# Mutating an antibody Fv against a DUF3572 protein

Our target was a DUF3572 domain-containing protein from Pseudorhodobacter sp.

Target sequence: MAGEKTDKARKSAETLGAQAFSWVADDADRLNAFMAMTGASPADVVKNINSAAFLGTVLDYVLTEDALVMAFCDSCNLPYAAVLQARGALPGGETWNWT

Starting heavy (HC) and light (LC) variable domains, each numbered sequentially: VH: QVQLQQSGAELARPGASVKLSCKASGYKSTFNIAQWLKQRPGQGLEWIGAILIFDGETKFTQKFKDKATLTADKSSTTAYMQLSSLASEDSAVYYCARLHVTEPDTYYWGQGTTLTVSS VL: QAVVTQESALTTSPGETVTLTCRSSTGAVTTSNLANWVQEKPDHLFTGLIGGTSNRNPGVPARFSGSLIGDKAALIITGAQTEDEAIYFCALDYNNQFVFGGGTKLTVL

Predicted complex (target, then binder):
């Protein structure tokens, strides 16, 4: 039971991370800001786009401003808490999992 | 630049309650955590608890879970700690320390609030 | 309840390298304990130095570094300066709750 819920949370988080990256990449200003924040080059993005750790860094960018969280979640019809919950289920976010 | 301003010194009677505040500026997000610490004269720091400003969810050290109540005001990014049933051992300097959930390794500290509980 | 132990006092000289340590009563310190180092200067001036074992906070001088050494967390000051005279606290995370050590008084003569 616990393992099933953890697997669902991780899978749900990876899906949300991929949605967030598509949303970030759809706007040049957001994509540039993401790369500047993380130090990622376009090559780093291409190389790592399918990794759970990379998707975590995308959610880190979204979480830097409430305005970003709201805009992303509104575009996908998601509750705003979903972003932090997804971050906690991805590599690098475990320490601050408040769920 | 994140800046933290804590409320001013408090003088209280035994058995009373006091509410301390910690206001942050420089955050663009309510996804930040306010942590509260206690330092008695000549002693080290005790971690009391923490609150996520975004949704008000809290965590406490067992020692403080019945002593302290943490709340937050999202619109002003202000965290509050209420201490109840005050006693002389509650006299201390209380600090807030704030961090963003995406920068879990970076803490900004308030200047501290001195609480004196006198008979 | 976990106990975090630090040296009570250390003395060094300007230009010397000094290492402060942080021990856990529950066993070896690992990266999962997210060791944090905080500097306290006179009049209760607290500054975060290191978090997550080794990550320097923004604006903290490069002479401060953090690592694991043996079974302890360590704060290393490479080329100590007179303004580094302070009390240094470490904190270890246990299930999203920090436990602080008693602090190390560093004297720089």
């Amino acid at each position: 039971m616990a393992g099933e819920k953890t697997d669902k949370a991780r899978k749900s988080a990876e899906t949300l991370g991929a949605q967030a990256f598509s949303w970030v990449a759809d706007d040049a200003d957001r994509l540039n800001a993401f790369m500047a924040m993380t130090g990622a080059s376009p090559a780093d993005v291409v190389k790592n786009i399918n990794s759970a750790a990379f998707l975590g860094t995308v959610l880190d960018y979204v979480l830097t401003e409430d305005a970003l969280v709201m805009a992303f979640c509104d575009s996908c019809n998601l509750p705003y808490a979903a972003v932090l919950q997804a971050r906690g289920a991805l590599p690098g976010g475990e320490t601050w999992n408040w769920t | 630049q994140v800046q933290l301003q804590q409320s001013g010194a408090e003088l209280a009677r035994p058995g009373a309650s006091v509410k301390l505040s910690c206001k942050a500026s420089g955050y663009k997000s309510t996804f930040n955590i306010a942590q509260w610490l206690k330092q008695r004269p000549g002693q080290g720091l005790e971690w009391i608890g923490a609150i996520l400003i975004f949704d008000g969810e809290t965590k406490f050290t067992q020692k403080f879970k019945d002593k302290a109540t943490l709340t937050a005001d999202k619109s002003s990014t202000t965290a509050y700690m209420q201490l109840s049933s005050l006693a002389s051992e509650d006299s201390a300097v209380y600090y807030c320390a704030r961090l963003h959930v995406t920068e879990p390794d970076t803490y900004y500290w308030g200047q501290g609030t001195t609480l004196t509980v006198s008979s | 309840q976990a106990v975090v132990t630090q040296e009570s006092a250390l003395t060094t000289s300007p230009g010397e390298t000094v290492t402060l340590t942080c021990r856990s009563s529950t066993g070896a310190v690992t990266t999962s304990n997210l060791a944090n180092w905080v500097q306290e200067k006179p009049d209760h001036l607290f500054t975060g130095l290191i978090g997550g074992t080794s990550n320097r906070n923004p604006g903290v001088p490069a002479r401060f570094s953090g690592s694991l050494i043996g079974d302890k967390a360590a704060l290393i000051i490479t080329g100590a300066q007179t303004e580094d005279e302070a009390i240094y606290f470490c904190a270890l995370d246990y299930n999203n709750q920090f436990v602080f050590g008693g602090g190390t008084k560093l004297t720089v003569l």

Every structure and binding outcome you will meet here was computed, and none was measured.

## HC I33P/L52D/T58I/Y107N

Carrying HC I33P/L52D/T58I/Y107N, the binder was predicted to bind less well than its parent, the starting design. Neither could be placed reliably on the target, so we had no contacts to explain the loss.

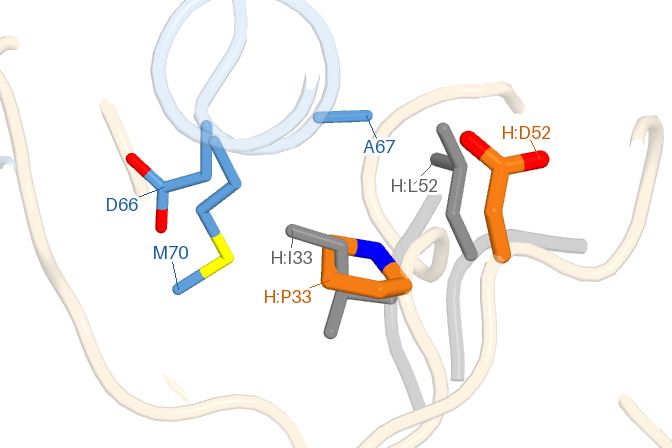
HC I33P/L52D near target Asp66, Ala67 and Met70, with the old binder laid onto the new pose, old side chains gray, new ones orange and target residues blue. In every panel, a dashed line is a polar contact in that particular model; the discussion ignores those that don't recur across predictions.

## HC S29D/T58I/P104L/Y107G

Versus the parent, HC S29D/T58I/P104L/Y107G was probably the weaker binder. Removing a proline and adding a glycine may have made CDR-H3 more flexible, but with both poses uncertain, that was only a guess.

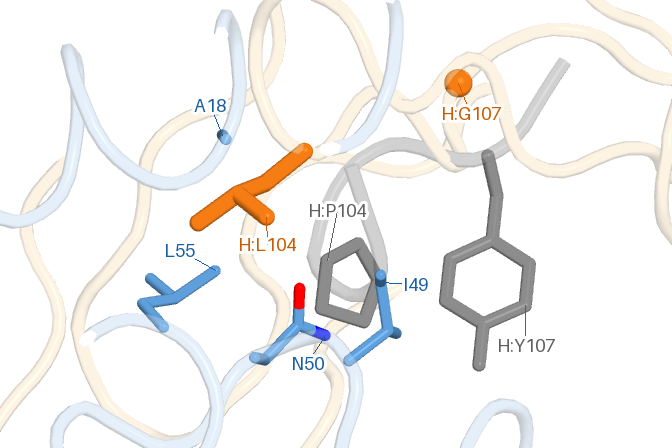
HC P104L/Y107G near target Ala18, Ile49, Asn50 and Leu55, with the old binder laid onto the new pose.

## HC S29R/I33M/V101T with LC L34H

The predicted grip of HC S29R/I33M/V101T with LC L34H loosened. The mutations added charge and polarity to the loops, but again no dependable pose emerged to show us why that hurt.

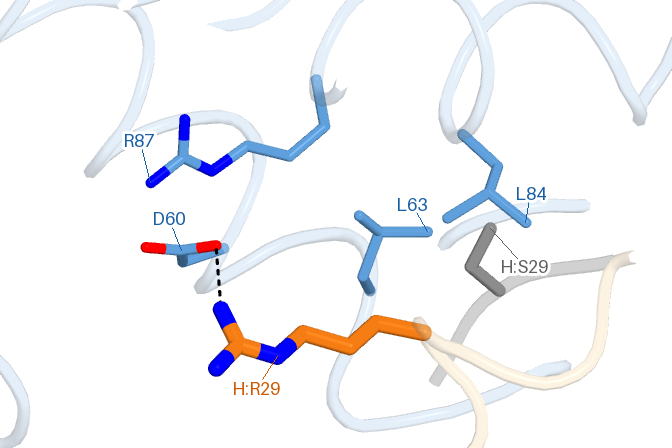
HC S29R near target Asp60, Leu63, Leu84 and Arg87, with the old binder laid onto the new pose.

## HC A50M/L52V/T102K with LC N96S

With HC A50M/L52V/T102K and LC N96S, modelled binding fell below the parent's. This variant's position on the target was also unresolved, leaving the result unexplained, and the starting design remained the parent.

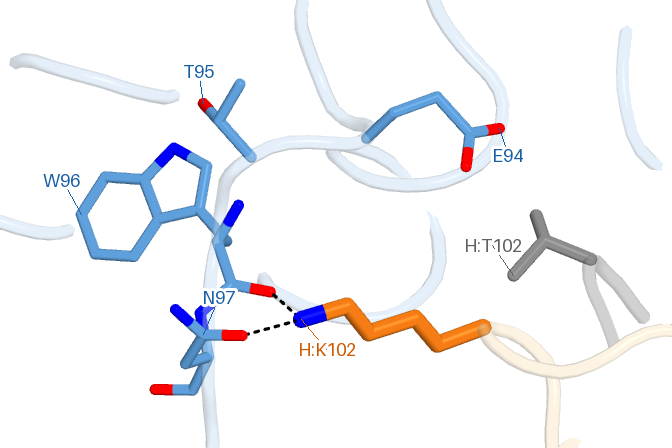
HC T102K near target Glu94, Thr95, Trp96 and Asn97, with the old binder laid onto the new pose.

## HC L99H

Against the parent, HC L99H was predicted to be by far the stronger binder, and it became the new parent.

At last we had a credible pose. HC Ala50, Glu57 and Lys59 in CDR-H2 gathered around Trp98 in the target's C-terminal tail, while HC Phe31 in CDR-H1 lay against target Leu63, Val69 and Leu84. Yet HC His99 itself, in CDR-H3, made no consistent contact with the target. Replacing a greasy leucine with a polar ring may have helped indirectly, by shaping the loop or making the site more welcoming to the tail's backbone.

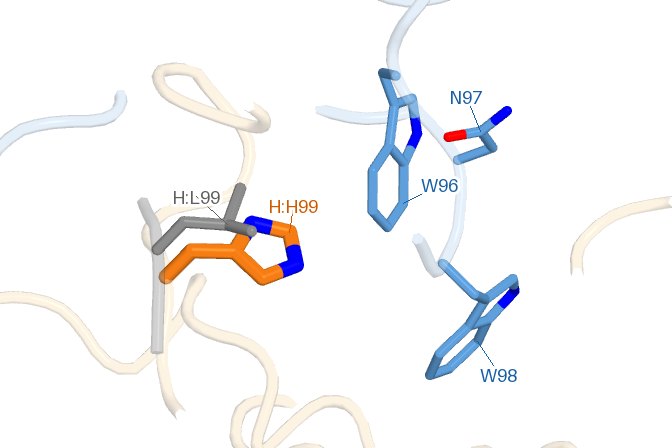
HC L99H with target Trp96, Asn97 and Trp98.

## HC A50I/E57I/K59M with LC N96H

The computed grip of HC A50I/E57I/K59M with LC N96H loosened sharply. In the parent, all three HC positions touched target Trp98, and LC Asn96 touched target Asn97. The variant had no reliable pose. Hydrophobic residues might seem natural partners for a tryptophan, but changing so much of its surroundings together may have spoiled the fit.

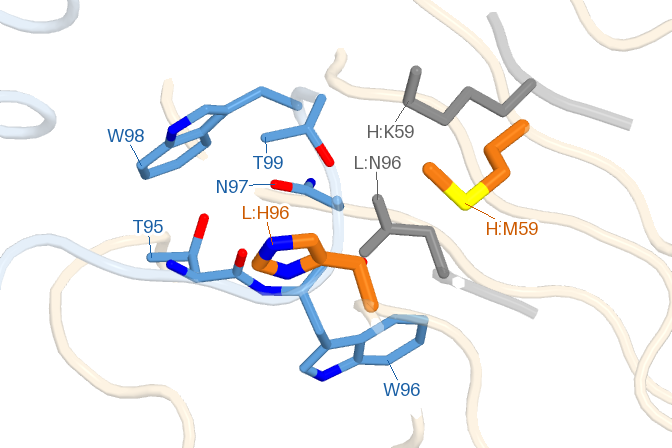
LC N96H and HC K59M with the target's tail, Thr95 to Thr99.

## HC T58L/H99L/H100I with LC Q97L

Carrying HC T58L/H99L/H100I and LC Q97L, the binder was greatly impaired in predicted binding, and its pose became uncertain. Of these residues, only HC His100 had steadily engaged the target, resting against Leu63 and hydrogen-bonding to its backbone. An isoleucine side chain cannot make that bond. The variant also undid the helpful L99H, so either histidine's loss could have mattered.

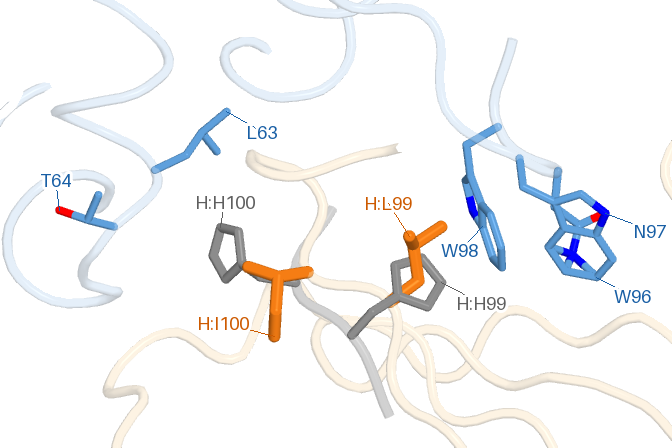
HC H99L/H100I with target Leu63, Thr64, Trp96, Asn97 and Trp98.

## HC F31Y/V101I/Y107K with LC N57Q

Versus the parent, HC F31Y/V101I/Y107K with LC N57Q was probably the stronger binder, and we carried all four mutations forward.

HC Tyr31 preserved the phenylalanine's contacts with target Leu63, Val69 and Leu84. HC Ile101 kept target Trp96 but let go of Leu84, and LC position 57 stayed out of contact. Where HC Tyr107 had made no steady contact, lysine hydrogen-bonded to the backbone of target Thr99. That residue ends the chain as modelled, so a positive charge should suit its terminal carboxylate.

HC Gln35 and Trp47 also engaged Thr99, while HC Phe54 lost target Tyr80 and Ala81. Better anchoring of the tail was a plausible reason for the gain, though no mutation was tested alone.

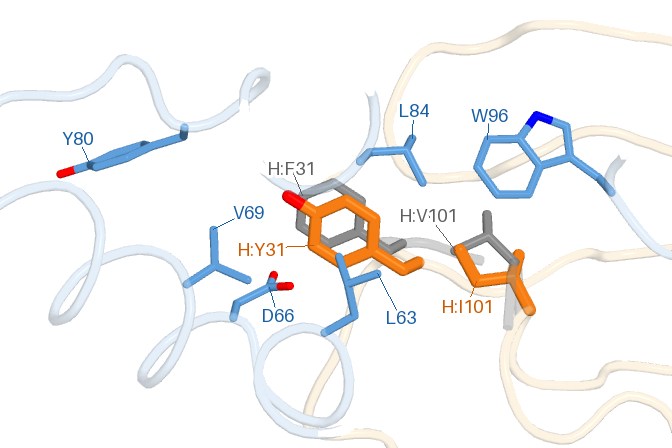
HC F31Y/V101I with target Leu63, Asp66, Val69, Tyr80, Leu84 and Trp96.

## HC Y31W/F54L/T58E/P104L

The modelled grip of HC Y31W/F54L/T58E/P104L loosened a great deal. HC Trp31 held target Leu63 and Leu84 but lost Val69, HC Leu54 missed the Leu84 contact that phenylalanine had made, and HC Thr102 came away from target Asp60 and Leu63. HC position 58 still only grazed target Trp98, and 104 still met Asn97.

A new backbone hydrogen bond between HC Ile101 and target Asn97 evidently did not compensate. The larger ring at 31 may have fitted the helical patch poorly.

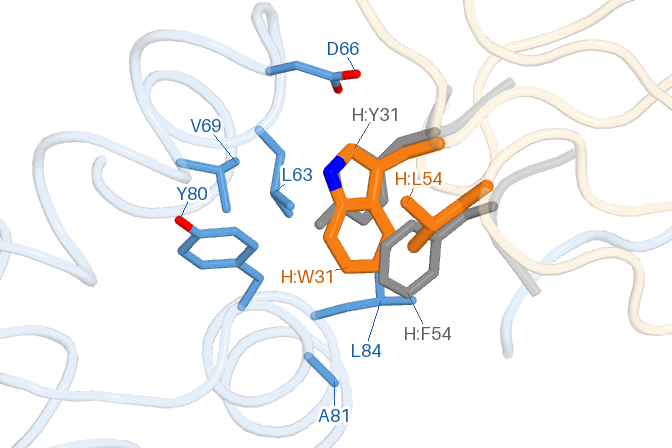
HC Y31W/F54L with target Leu63, Asp66, Val69, Tyr80, Ala81 and Leu84.

## HC A50V

With HC A50V alone, the binder was predicted to be weaker than the parent. Valine touched target Trp98 just as alanine had. Elsewhere, HC Phe54 regained target Ala81, but HC Trp47 lost target Thr99. In this background, the extra bulk may have nudged the tail out of its seat.

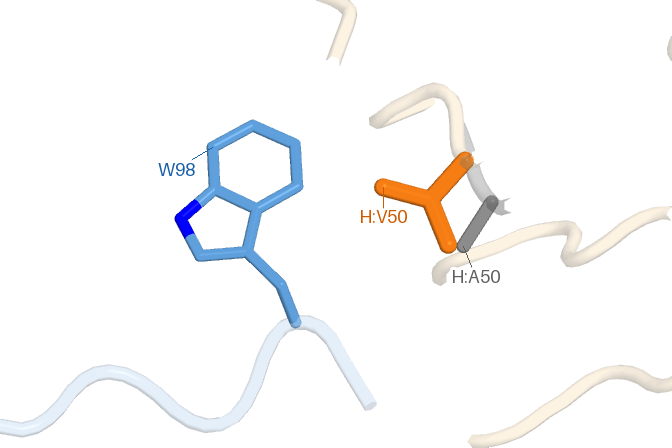
HC A50V with target Trp98.

## HC A50V/F54V/E103D with LC D93S

Compared with the parent, HC A50V/F54V/E103D with LC D93S was probably the stronger binder, and it took over as parent.

Notice that the valine which hurt alone was present again, still against target Trp98, so the benefit presumably came from its companions or the combination. HC Val54 gave up target Leu84, and HC position 103 remained out of contact. HC Gln35 and Trp47 both lost target Thr99.

In CDR-L3, LC Ser93 touched and hydrogen-bonded to Thr99, as aspartate had. Keeping that bond while removing a negative charge near the target's terminal carboxylate could have helped, but the contacts alone did not explain the gain.

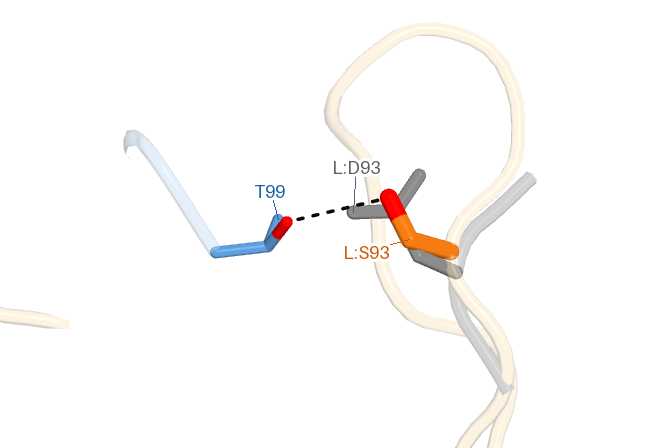
LC D93S with target Thr99.

## HC L52Q/D55R with LC S93G/N96V

The predicted grip of HC L52Q/D55R with LC S93G/N96V slackened severely, and no trustworthy pose remained. HC Leu52 and LC Asn96 had both lain against target Trp98, whereas HC Asp55 had had no steady partner. Glycine also removed the hydroxyl of LC Ser93, which had sat beside target Thr99. Several supports for the tail were thus altered together, which probably accounted for the loss.

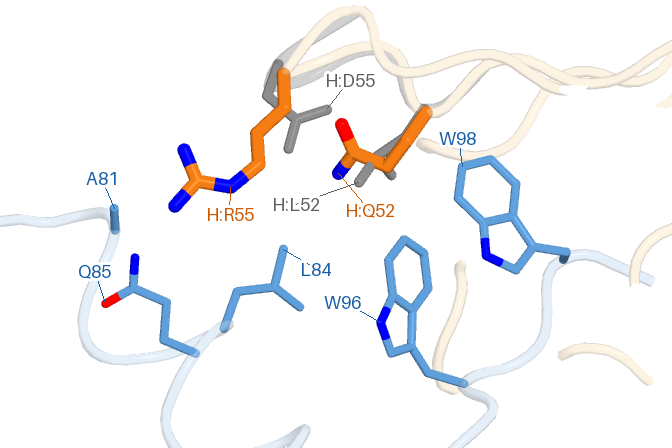
HC L52Q/D55R near target Ala81, Leu84, Gln85, Trp96 and Trp98, with the variant laid onto the earlier design's pose.

## HC Y31Q/V50S/L52V/I101Y

Carrying HC Y31Q/V50S/L52V/I101Y, the binder was expected to bind far less well than the parent, and it could not be placed with confidence. Glutamine removed the ring that had covered target Leu63, Val69 and Leu84. Serine and valine offered less hydrophobic surface where HC Val50 and Leu52 had met target Trp98, and tyrosine added bulk where HC Ile101 had met Trp96. Both the helical patch and the tail were likely disturbed.

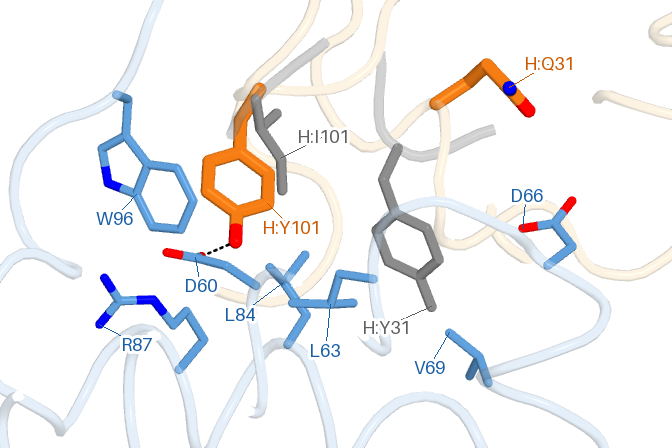
HC Y31Q/I101Y with target Asp60, Leu63, Asp66, Val69, Leu84, Arg87 and Trp96.

## HC L52F

Versus the parent, HC L52F was probably much the weaker binder. Leucine had nestled against target Trp98, but phenylalanine met Trp96 instead, and HC Ile33 switched partners in the same way. Farther off, HC His100 stopped packing against target Leu63, and LC Ser93 against target Thr99. Here we could blame a single mutation: the ring seemed too large for the site and apparently rearranged the tail.

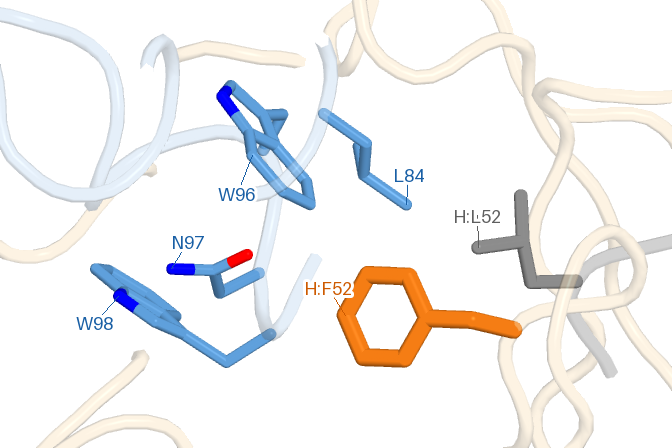
HC L52F with target Leu84, Trp96, Asn97 and Trp98.

## HC V50T/E57D/T58M/I101V

The computed grip of HC V50T/E57D/T58M/I101V neither tightened nor loosened appreciably, so we kept the parent. HC positions 50 and 57 lost their contacts with target Trp98, and 58 lost its glancing one. HC Val101 left target Trp96 and only brushed Leu84. The contacts did not explain why this cost so little, though the result suggested that these positions tolerated some change.

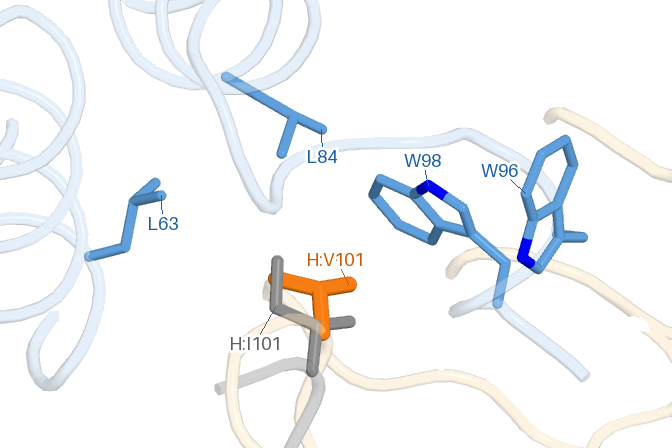
HC I101V with target Leu63, Leu84, Trp96 and Trp98.

## HC Y31F/V50A/H99Y with LC N96G

With HC Y31F/V50A/H99Y and LC N96G, predicted binding dropped far below the parent's. The reversions at HC 31 and 50 kept the same target partners. In this parent, HC His99 hydrogen-bonded to the backbone of target Asn97 and touched Thr99. Tyrosine kept the Thr99 contact but bonded to the backbone of Trp98 and Thr99 instead. LC Gly96 only skimmed those residues, where asparagine had sat against Trp98. Shifted bonding, lost packing or both may have unsettled the tail.

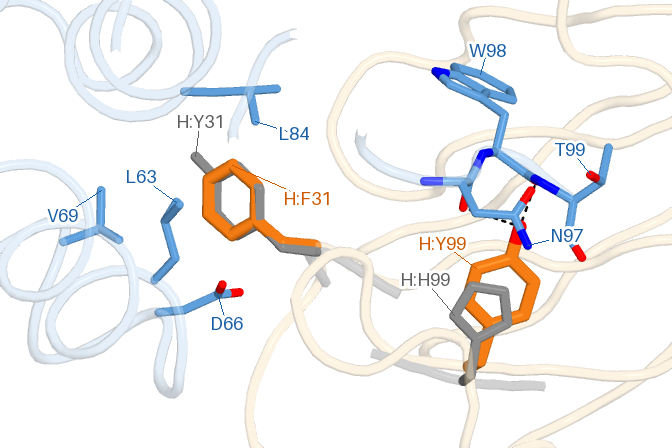
HC Y31F/H99Y with target Leu63, Asp66, Val69, Leu84, Asn97, Trp98 and Thr99.

## HC T30S/L52T/T102K with LC N96D

Against the parent, HC T30S/L52T/T102K with LC N96D was predicted to be a much weaker binder. HC Ser30 kept threonine's hydrogen bonds to target Asp66 but lost its packing. HC Thr52 touched target Trp96 as well as Trp98, and LC Asp96 stayed against Trp98.

HC Lys102 formed a salt bridge with target Asp60, but it also approached the positively charged target Arg87 and lost threonine's contact with Leu63. HC His100 stopped packing there too. Repulsion and poorer packing may have outweighed the salt bridge.

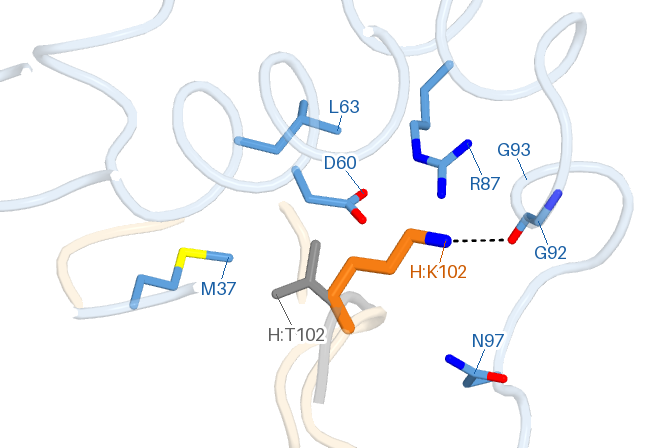
HC T102K with target Met37, Asp60, Leu63, Arg87, Gly92, Gly93 and Asn97.

## The resulting design

The best design carried HC F31Y/A50V/F54V/L99H/V101I/E103D/Y107K and LC N57Q/D93S. It was predicted to bind far better than the starting design, with moderate confidence in its interface.

Its sequence: VH: QVQLQQSGAELARPGASVKLSCKASGYKSTYNIAQWLKQRPGQGLEWIGVILIVDGETKFTQKFKDKATLTADKSSTTAYMQLSSLASEDSAVYYCARHHITDPDTKYWGQGTTLTVSS VL: QAVVTQESALTTSPGETVTLTCRSSTGAVTTSNLANWVQEKPDHLFTGLIGGTSNRQPGVPARFSGSLIGDKAALIITGAQTEDEAIYFCALSYNNQFVFGGGTKLTVL

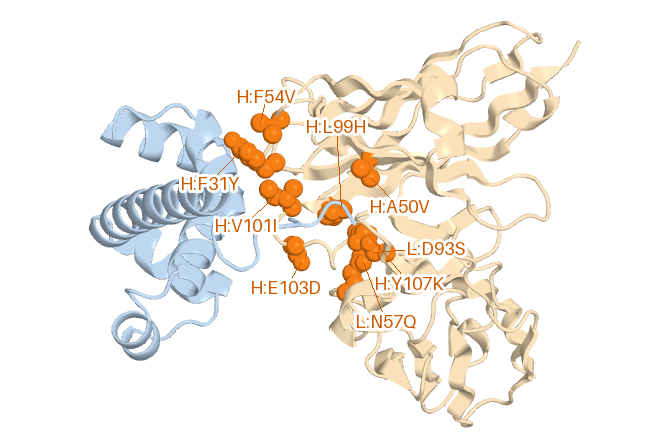
The whole final complex, with the target pale blue, the binder pale orange and side chains that differ from the start as orange spheres.

## What this target wants from a binder

The predictions favored holding the target's tail and its helical patch together. At the tail, target Trp98 was cradled by HC Ile33, Val50, Leu52, Glu57 and Lys59 and LC Asn96, while Trp96 met the aliphatic HC Ile101. The clearest preferences, from single mutations, were histidine over leucine at HC 99 and leucine over phenylalanine at HC 52. The favored design also offered hydrogen-bond donors to the chain end: HC His99 to the Asn97 backbone, and HC Lys107 and LC Ser93 to Thr99.

On the helical side, the models favored a tyrosine or phenylalanine ring at HC 31 over target Leu63, Val69 and Leu84. HC Ser29 and His100 bonded to the Leu63 backbone, HC Lys28 and Thr30 held Glu65 and Asp66, and a small, neutral HC Thr102 fitted against Asp60 and Leu63.

The predictions argued against an aromatic ring at HC 52 and, less firmly because they came in combinations, against tryptophan or glutamine at HC 31, lysine at HC 102, replacing HC His99 or His100, and stripping side chains from LC 93 and 96. They favored a close fit that preserved both regions over an added hydrogen bond or salt bridge that came at the expense of either.